# Designing a minibinder against a Methylobacterium response regulator

An exposed leucine sits just after two aspartates on the surface of the target, a response regulator receiver protein from an unclassified Methylobacterium. From there, a helix carrying greasy, polar and acidic side chains runs alongside a neighboring loop.

Target sequence: MVMKRAPEASVILVVEDDDLVRMNAVEMLEDAGFAVVEARHADEAWDLLHRRSDIGVLFTDVDMPGSMCGVTLAERVCENWPDIRLVLTSGRHRFSAGEVPDHGLFVSKPYQASQVIDAIHRAE

Starting minibinder, 64 residues: MSDGEVRQLKLDFRQRFVKWLLGIPDDSDVHFTPAEQDRLMTPGEARQFEKVFPRRLRFVRAQQ

Backbone model:
């Protein structure tokens, strides 16, 4: 395939175990016009990634209990689907204010819609 | 769910939402009155809560 065509709905996979945080993220992204699927943990996300071909962005919490699962998920996605863009979120105390790492787009918690949407757009 | 149960669910969820905005753990004994919540949220944050709560309500109803 010489040209890939992003379908009209490049889907964002949101991985977050906290139901309030996950529902808020999903609502923000759907309100901005994105198609979203959600997962509560890395195993569910991994299954979705294998069953779907339309996921273009992984938005995942790296600070979940057993946070190596979130980091491990991101590493595995980079290896298996290099075209999927990564946006990582973590607790506020894990970022210096205002800096986003070059290899991952980080969004500090708590976040607002504009921060997440801007991160998604930069990952495109 | 009764109207009273829905109101209580909304109050509980709003408390969690404000704690999240401020980085306060859910299990803390911190409690904000509705008036304090109004002062602690920007208008945009309050609108966001109102968008999220219907999703929470649908989720709770689906588990019954």
């Amino acid at each position: 395939m010489v040209m890939k065509r992003a379908p009209e709905a490049s889907v964002i996979l949101v991985v977050e175990d906290d139901d309030l945080v996950r529902m808020n993220a999903v609502e923000m992204l759907e309100d901005a016009g994105f198609a979203v699927v959600e997962a509560r943990h890395a195993d569910e996300a991994w299954d979705l990634l294998h069953r779907r071909s339309d996921i273009g962005v992984l938005f995942t919490d790296v600070d979940m209990p057993g946070s190596m699962c979130g980091v491990t998920l991101a590493e595995r996605v980079c290896e298996n689907w290099p075209d999927i863009r990564l946006v990582l979120t973590s607790g506020r105390h894990r970022f210096s204010a205002g800096e986003v790492p070059d290899h991952g787009l980080f969004v500090s918690k708590p976040y607002q819609a504009s921060q997440v949407i801007d991160a998604i757009h930069r990952a495109e | 769910m009764s109207d009273g149960e829905v109101r209580q669910l909304k109050l509980d969820f709003r408390q969690r939402f404000v704690k999240w905005l401020l980085g306060i753990p859910d299990d803390s004994d911190v409690h904000f009155t509705p008036a304090e919540q109004d002062r602690l949220m920007t208008p945009g944050e309050a609108r966001q809560f109102e968008k999220v709560f219907p999703r929470r309500l649908r989720f709770v109803r689906a588990q019954q």

Every structure and binding effect described here comes from computation, and none has been measured.

The binder's helix 1 surrounds that leucine, target L20, with F13, R16, F17 and W20. Binder R16 also pairs with target D18 and D19, while binder W20 reaches target V21 and the loop residues K109, P110 and Y111. The binder's helix 3 follows the target helix, with V52 resting against target M23, N24 and E27. Each trial changes the binder and is compared with the current lead, the best design so far.

## Helix 3 and the charged contacts

Trial 1 changes P to E at position 43 and is predicted to impair binding severely. Binder P43, at the start of helix 3, has no lasting contact with the target, yet the variant cannot be placed reliably. Proline often suits a helix's first turn, but the contacts do not explain the loss.

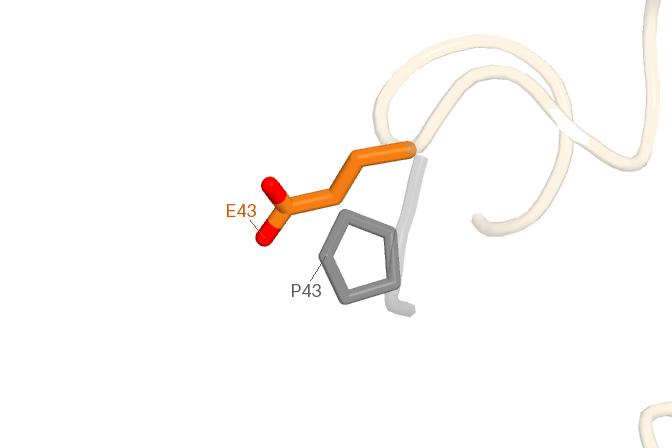
P (gray) to E (orange) at position 43, overlaid on the earlier pose; target residues, blue in the close-ups, are too distant to appear here. Dashes in these pictures mark polar contacts in a single prediction; the text counts only contacts that most of the models share.

Trial 2 combines R to A at position 16 with K to A at position 51, and it underperforms badly in silico. In the current lead, R16 forms salt bridges with target D18 and D19, and K51 forms one with target D31 while lying against E27. Alanine can supply none of these charge pairs, which may be why no dependable binding arrangement emerges. The trial cannot say which loss matters more.

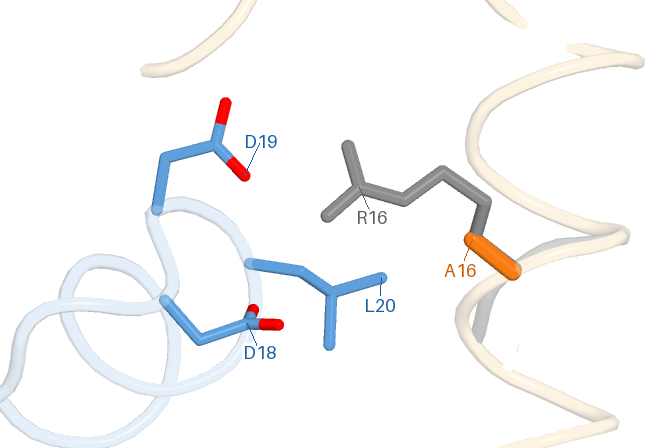
R to A at position 16, overlaid on the earlier pose beside target D18, D19 and L20.

In trial 3, L to F at position 21 and R to K at position 56 are together expected to hurt greatly. Binder L21 only grazes target P110, whereas R56 pairs with target D19 and leans on M23. The variant's placement is uncertain, so either the bulkier ring or the shorter cation could be responsible.

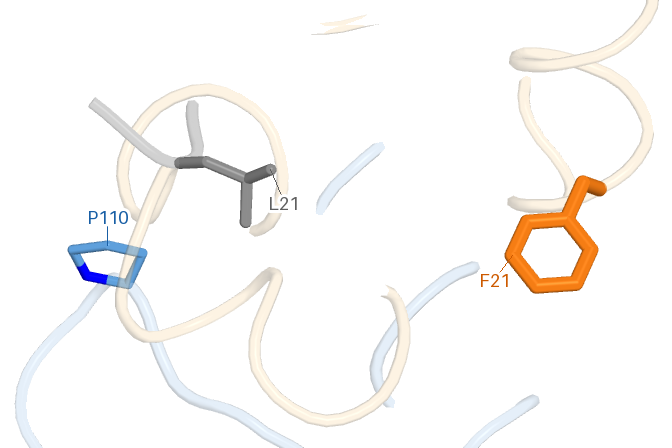
L to F at position 21, overlaid on the earlier pose near target P110.

Trial 4 introduces R to Y at position 16 and R to H at position 55, and predicted binding is sharply reduced. Binder R55 covers target M23 and bridges to E27 and E30, much as R16 covers target L20 and bridges to the aspartates. Two largely neutral rings plausibly forfeit both sets of salt bridges, though there is no trustworthy model of the complex to inspect. The starting design remains the current lead.

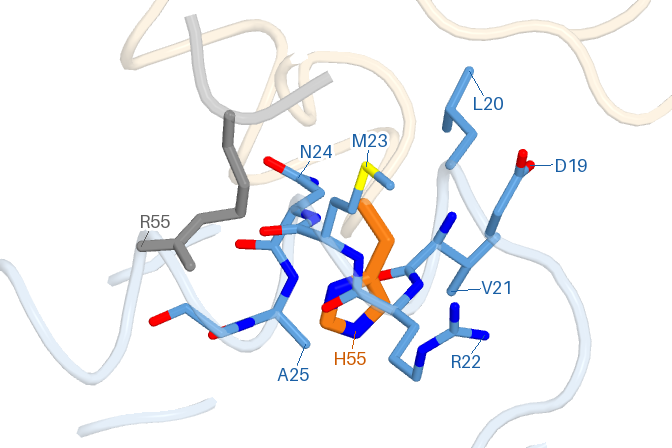
R to H at position 55, overlaid on the earlier pose with target residues D19 through V26.

## The start of helix 3 and the target loop

Trial 5, E to D at position 45, is predicted to improve binding greatly. Binder E45 forms a hydrogen bond with target Q112, while D45, one methylene shorter, only brushes it. Losing a hydrogen bond does not explain a gain, so the cause may lie in how the start of helix 3 settles. This variant becomes the current lead.

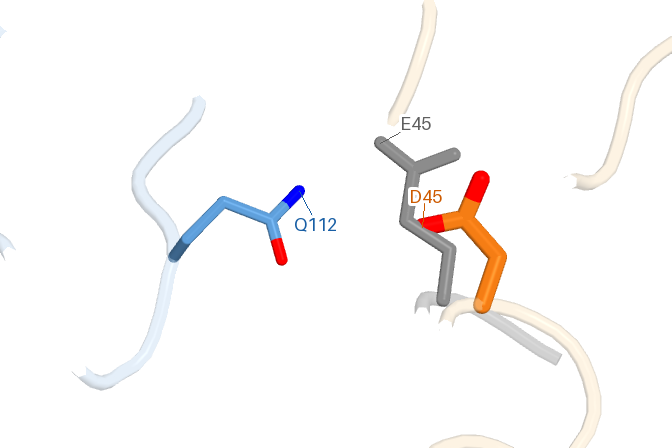
E to D at position 45, with target Q112.

Trial 6 changes T to S at position 42 and is predicted to destabilize the complex markedly. Binder T42 lies in the loop before helix 3, without a persistent target contact. Serine keeps the hydroxyl and drops only a methyl group, yet the variant finds no convincing fit, for reasons the contacts do not reveal.

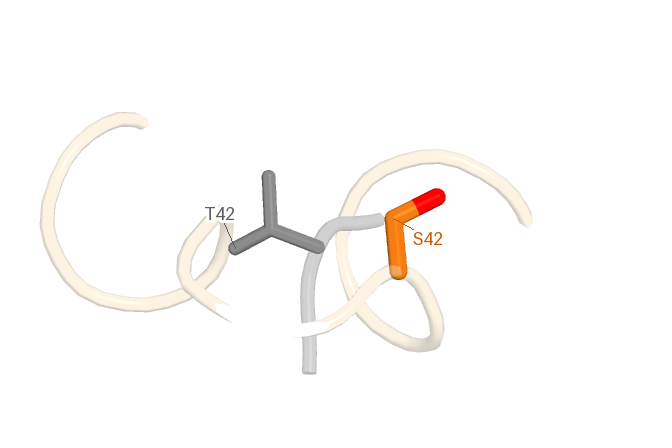
T to S at position 42, overlaid on the earlier pose, with no target residue in range.

Trial 7 repeats P to E at position 43, now alongside D45, and underperforms by a wide margin in silico. The proline again has no regular partner on the target, and the variant again lacks a reliable placement, suggesting an indirect effect.

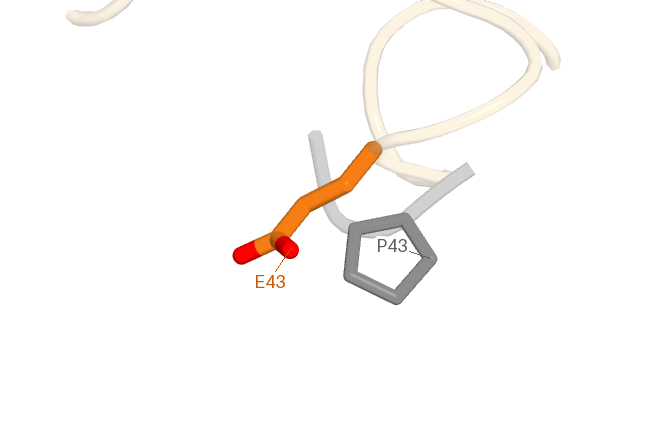
P to E at position 43, overlaid on the earlier pose, with no target residue near enough to draw.

## Around the target's leucine and aspartates

Trial 8 pairs F to P at position 13 with R to E at position 56, and predicted binding is greatly reduced. Binder F13 rests on target L20, and R56 pairs with target D19. Proline could disrupt helix 1, and glutamate could repel the aspartate. Either might account for the absence of a well-defined complex.

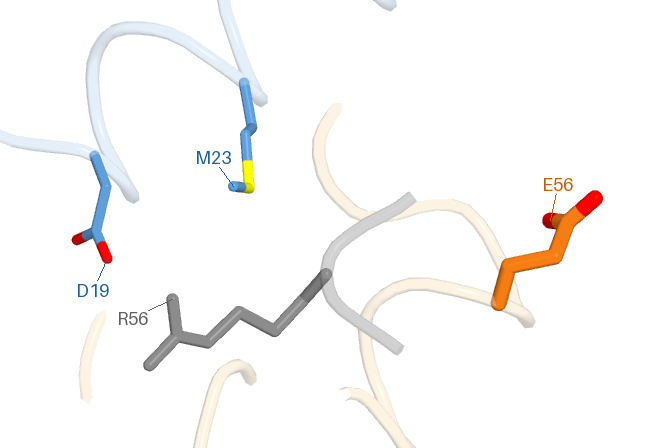
R to E at position 56, overlaid on the earlier pose beside target D19 and M23.

Trial 9 makes one change, R to V at position 16, which is expected to hurt severely. Arginine lays its long chain on target L20 and offers its charge to D18 and D19. Valine is short, neutral and less comfortable in a helix, and the variant has no clear binding position. Replacing R16 alone is therefore enough for a large predicted loss. The current lead still carries only the change at position 45.

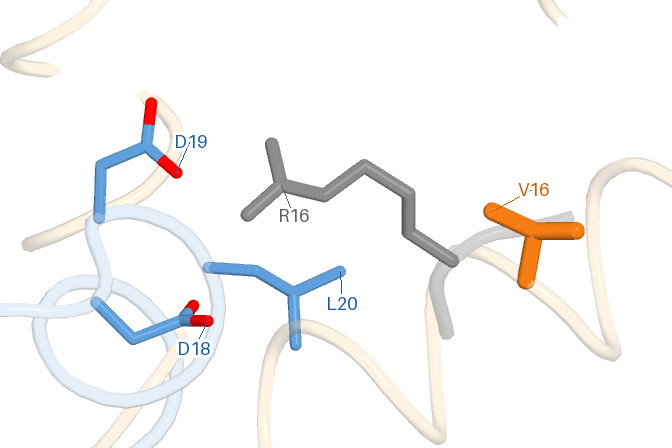
R to V at position 16, overlaid on the earlier pose with target D18, D19 and L20.

## The margins of the interface

Trial 10 combines T to S at position 42 with P to R at position 54, and it outperforms the current lead in silico. Neither position holds a target contact before or after, but binder Q48 gains a hydrogen bond to the backbone of target N24. Since S42 alone fares badly in trial 6, R54 appears to make the difference, perhaps because removing a proline from within helix 3 relieves strain. Both changes are carried forward.

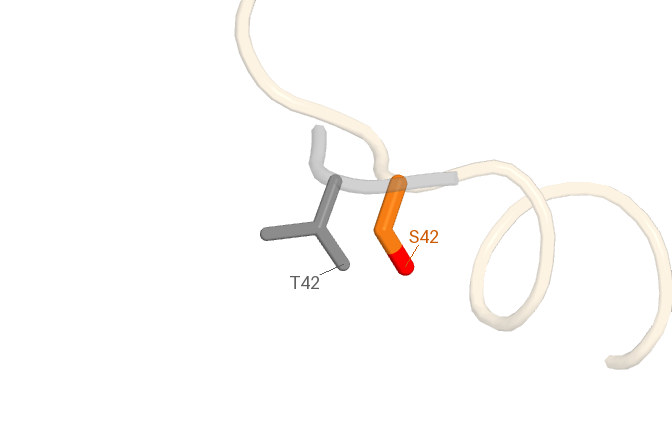
T to S at position 42, with no target residue close enough to show.

In trial 11, L to Y at position 21 is predicted to impair binding. The leucine skims target P110 and Q112, while tyrosine presses against target N24 and Q112 and hydrogen-bonds to N24. Extra contacts need not mean a better design: fitting a ring here may cost more than it returns, which would also be consistent with trial 3. L21 stays.

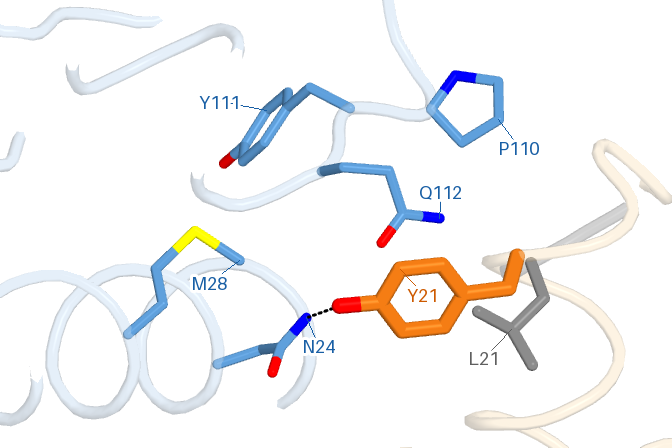
L to Y at position 21, among target N24, M28, P110, Y111 and Q112.

Trial 12 returns to P to E at position 43, and predicted binding is essentially unchanged. Neither residue engages the target, though binder Q48 loses its bond to the backbone of target N24. A change that is costly in trials 1 and 7 is tolerated with S42 and R54 present, so its effect seems to depend on the surrounding binder. It is not kept.

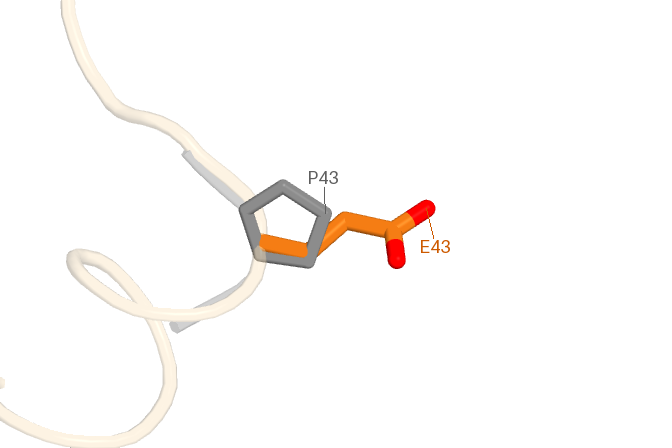
P to E at position 43, with no target residue within drawing distance.

## Along the target helix

Trial 13, R to Y at position 56, is predicted to stabilize the complex. Arginine forms a salt bridge with target D19 and touches M23, while tyrosine lies against both without the charge pair. A broad ring against methionine may more than repay the loss of that salt bridge. This position evidently does not require a positive charge, and Y56 joins the current lead.

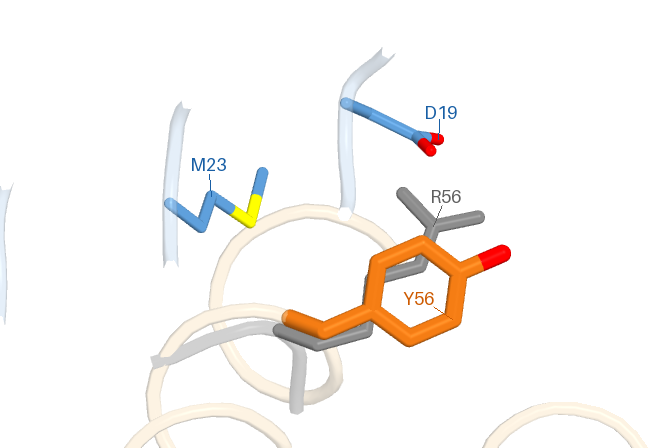
R to Y at position 56, with target D19 and M23.

Trial 14 changes K to G at position 51 and leaves predicted binding about the same. The salt bridge to target D31 disappears, and the contact with target E27 dwindles to a graze. That charge pair seems to contribute little, perhaps because water competes for it. The current lead retains K51.

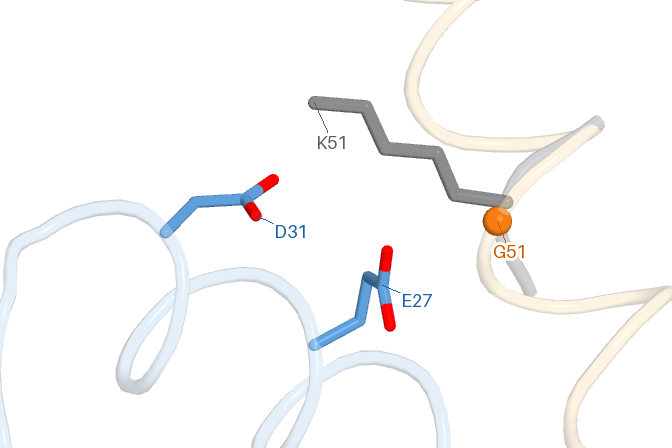
K to G at position 51, with target E27 and D31.

With F to M at position 59, trial 15 roughly matches the current lead in silico. Both side chains sit against target M23, suggesting that a flexible hydrophobic chain serves as well as a ring here. F59 remains.

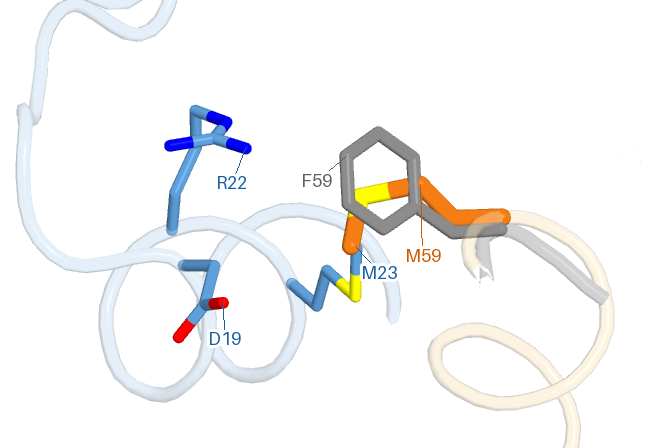
F to M at position 59, near target D19, R22 and M23.

Trial 16, Q to M at position 48, is expected neither to help nor to hurt. Glutamine's hydrogen bond to target N24 gives way to methionine's packing against target E27 and M28, apparently an even trade. The change is not adopted.

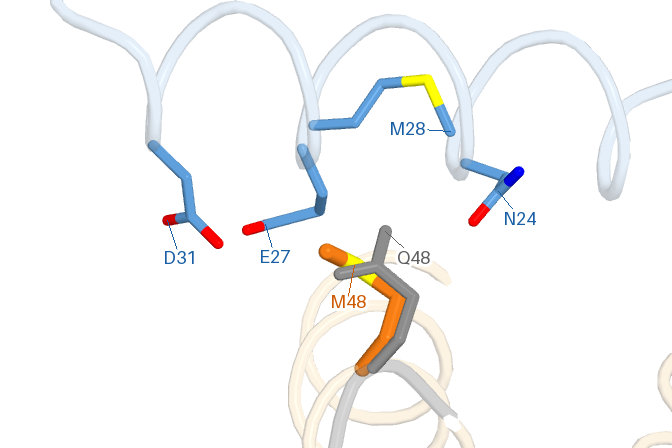
Q to M at position 48, with target N24, E27, M28 and D31.

## Helix 1 against the target's leucine

Trial 17 combines R to S at position 16 with F to L at position 17 and is predicted to impair binding strongly. Binder L17 still meets target L20, as F17 does, but S16 scarcely reaches it and loses both aspartate salt bridges. Binder D26 no longer sits near the like-charged target D18, yet any relief is insufficient. Trial 9 makes the missing arginine the likelier cause, although the two changes are not separated.

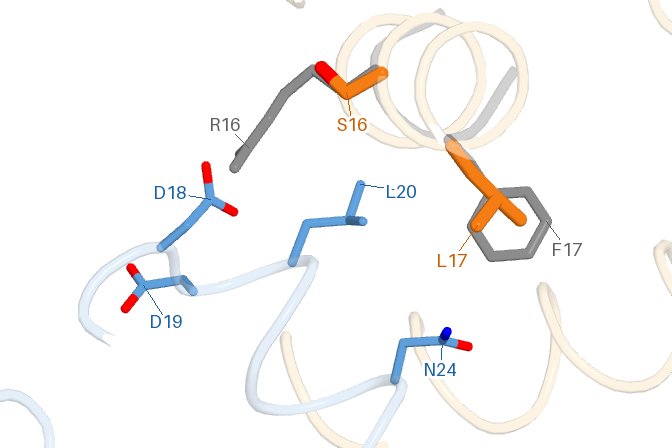
R to S at position 16 and F to L at position 17, with target D18, D19, L20 and N24.

Trial 18 changes R to F at position 16 and underperforms heavily in silico. The ring contacts target L20 and V21 but cannot replace the salt bridges to D18 and D19. Binder F17 and W20 lose contact with target L20, and Q48 loses its hydrogen bond to target N24. New contacts from binder Y56 to target L20 and from binder F59 to target D19 do not compensate. Arginine may thus help align the whole interface, and it stays.

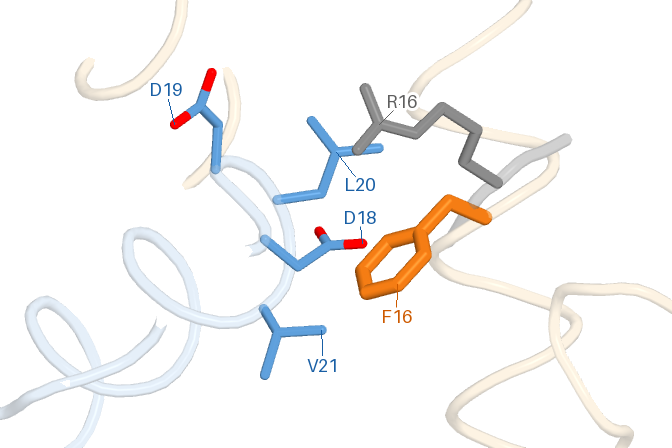
R to F at position 16, with target D18, D19, L20 and V21.

## The whole interface

The best design is the one from trial 13, carrying T to S at position 42, E to D at position 45, P to R at position 54 and R to Y at position 56. It far outperforms the starting design in silico, and its interface is modelled with confidence.

Final sequence: MSDGEVRQLKLDFRQRFVKWLLGIPDDSDVHFTPAEQDRLMSPGDARQFEKVFRRYLRFVRAQQ

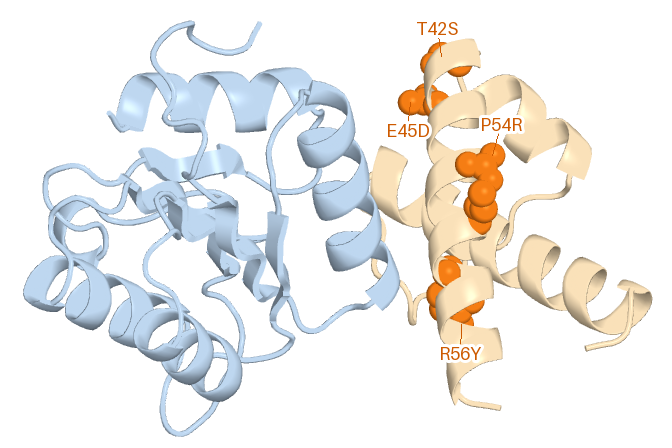
The final complex, with the target pale blue, the binder pale orange and side chains that differ from the start as orange spheres.

The predictions favor a binder with arginine at position 16, pairing with target D18 and D19, while the binder's F13, F17 and W20 enclose target L20. On helix 3, they favor covering target M23 with tyrosine at 56 and a hydrophobic residue, F or M, at 59. Binder V52 and R55 complete that patch, with R55 also pairing with target E27 and E30, although neither these two nor the three helix 1 aromatics are changed individually.

Binder positions 48 and 51 look permissive. Away from the main contacts, the predictions prefer aspartate at 45 and, alongside S42, arginine over proline at 54. They argue against tyrosine at 21, against assuming that positions 42 and 43 are free to vary because they lack target contacts, and most consistently against a neutral side chain at 16, whether small or aromatic.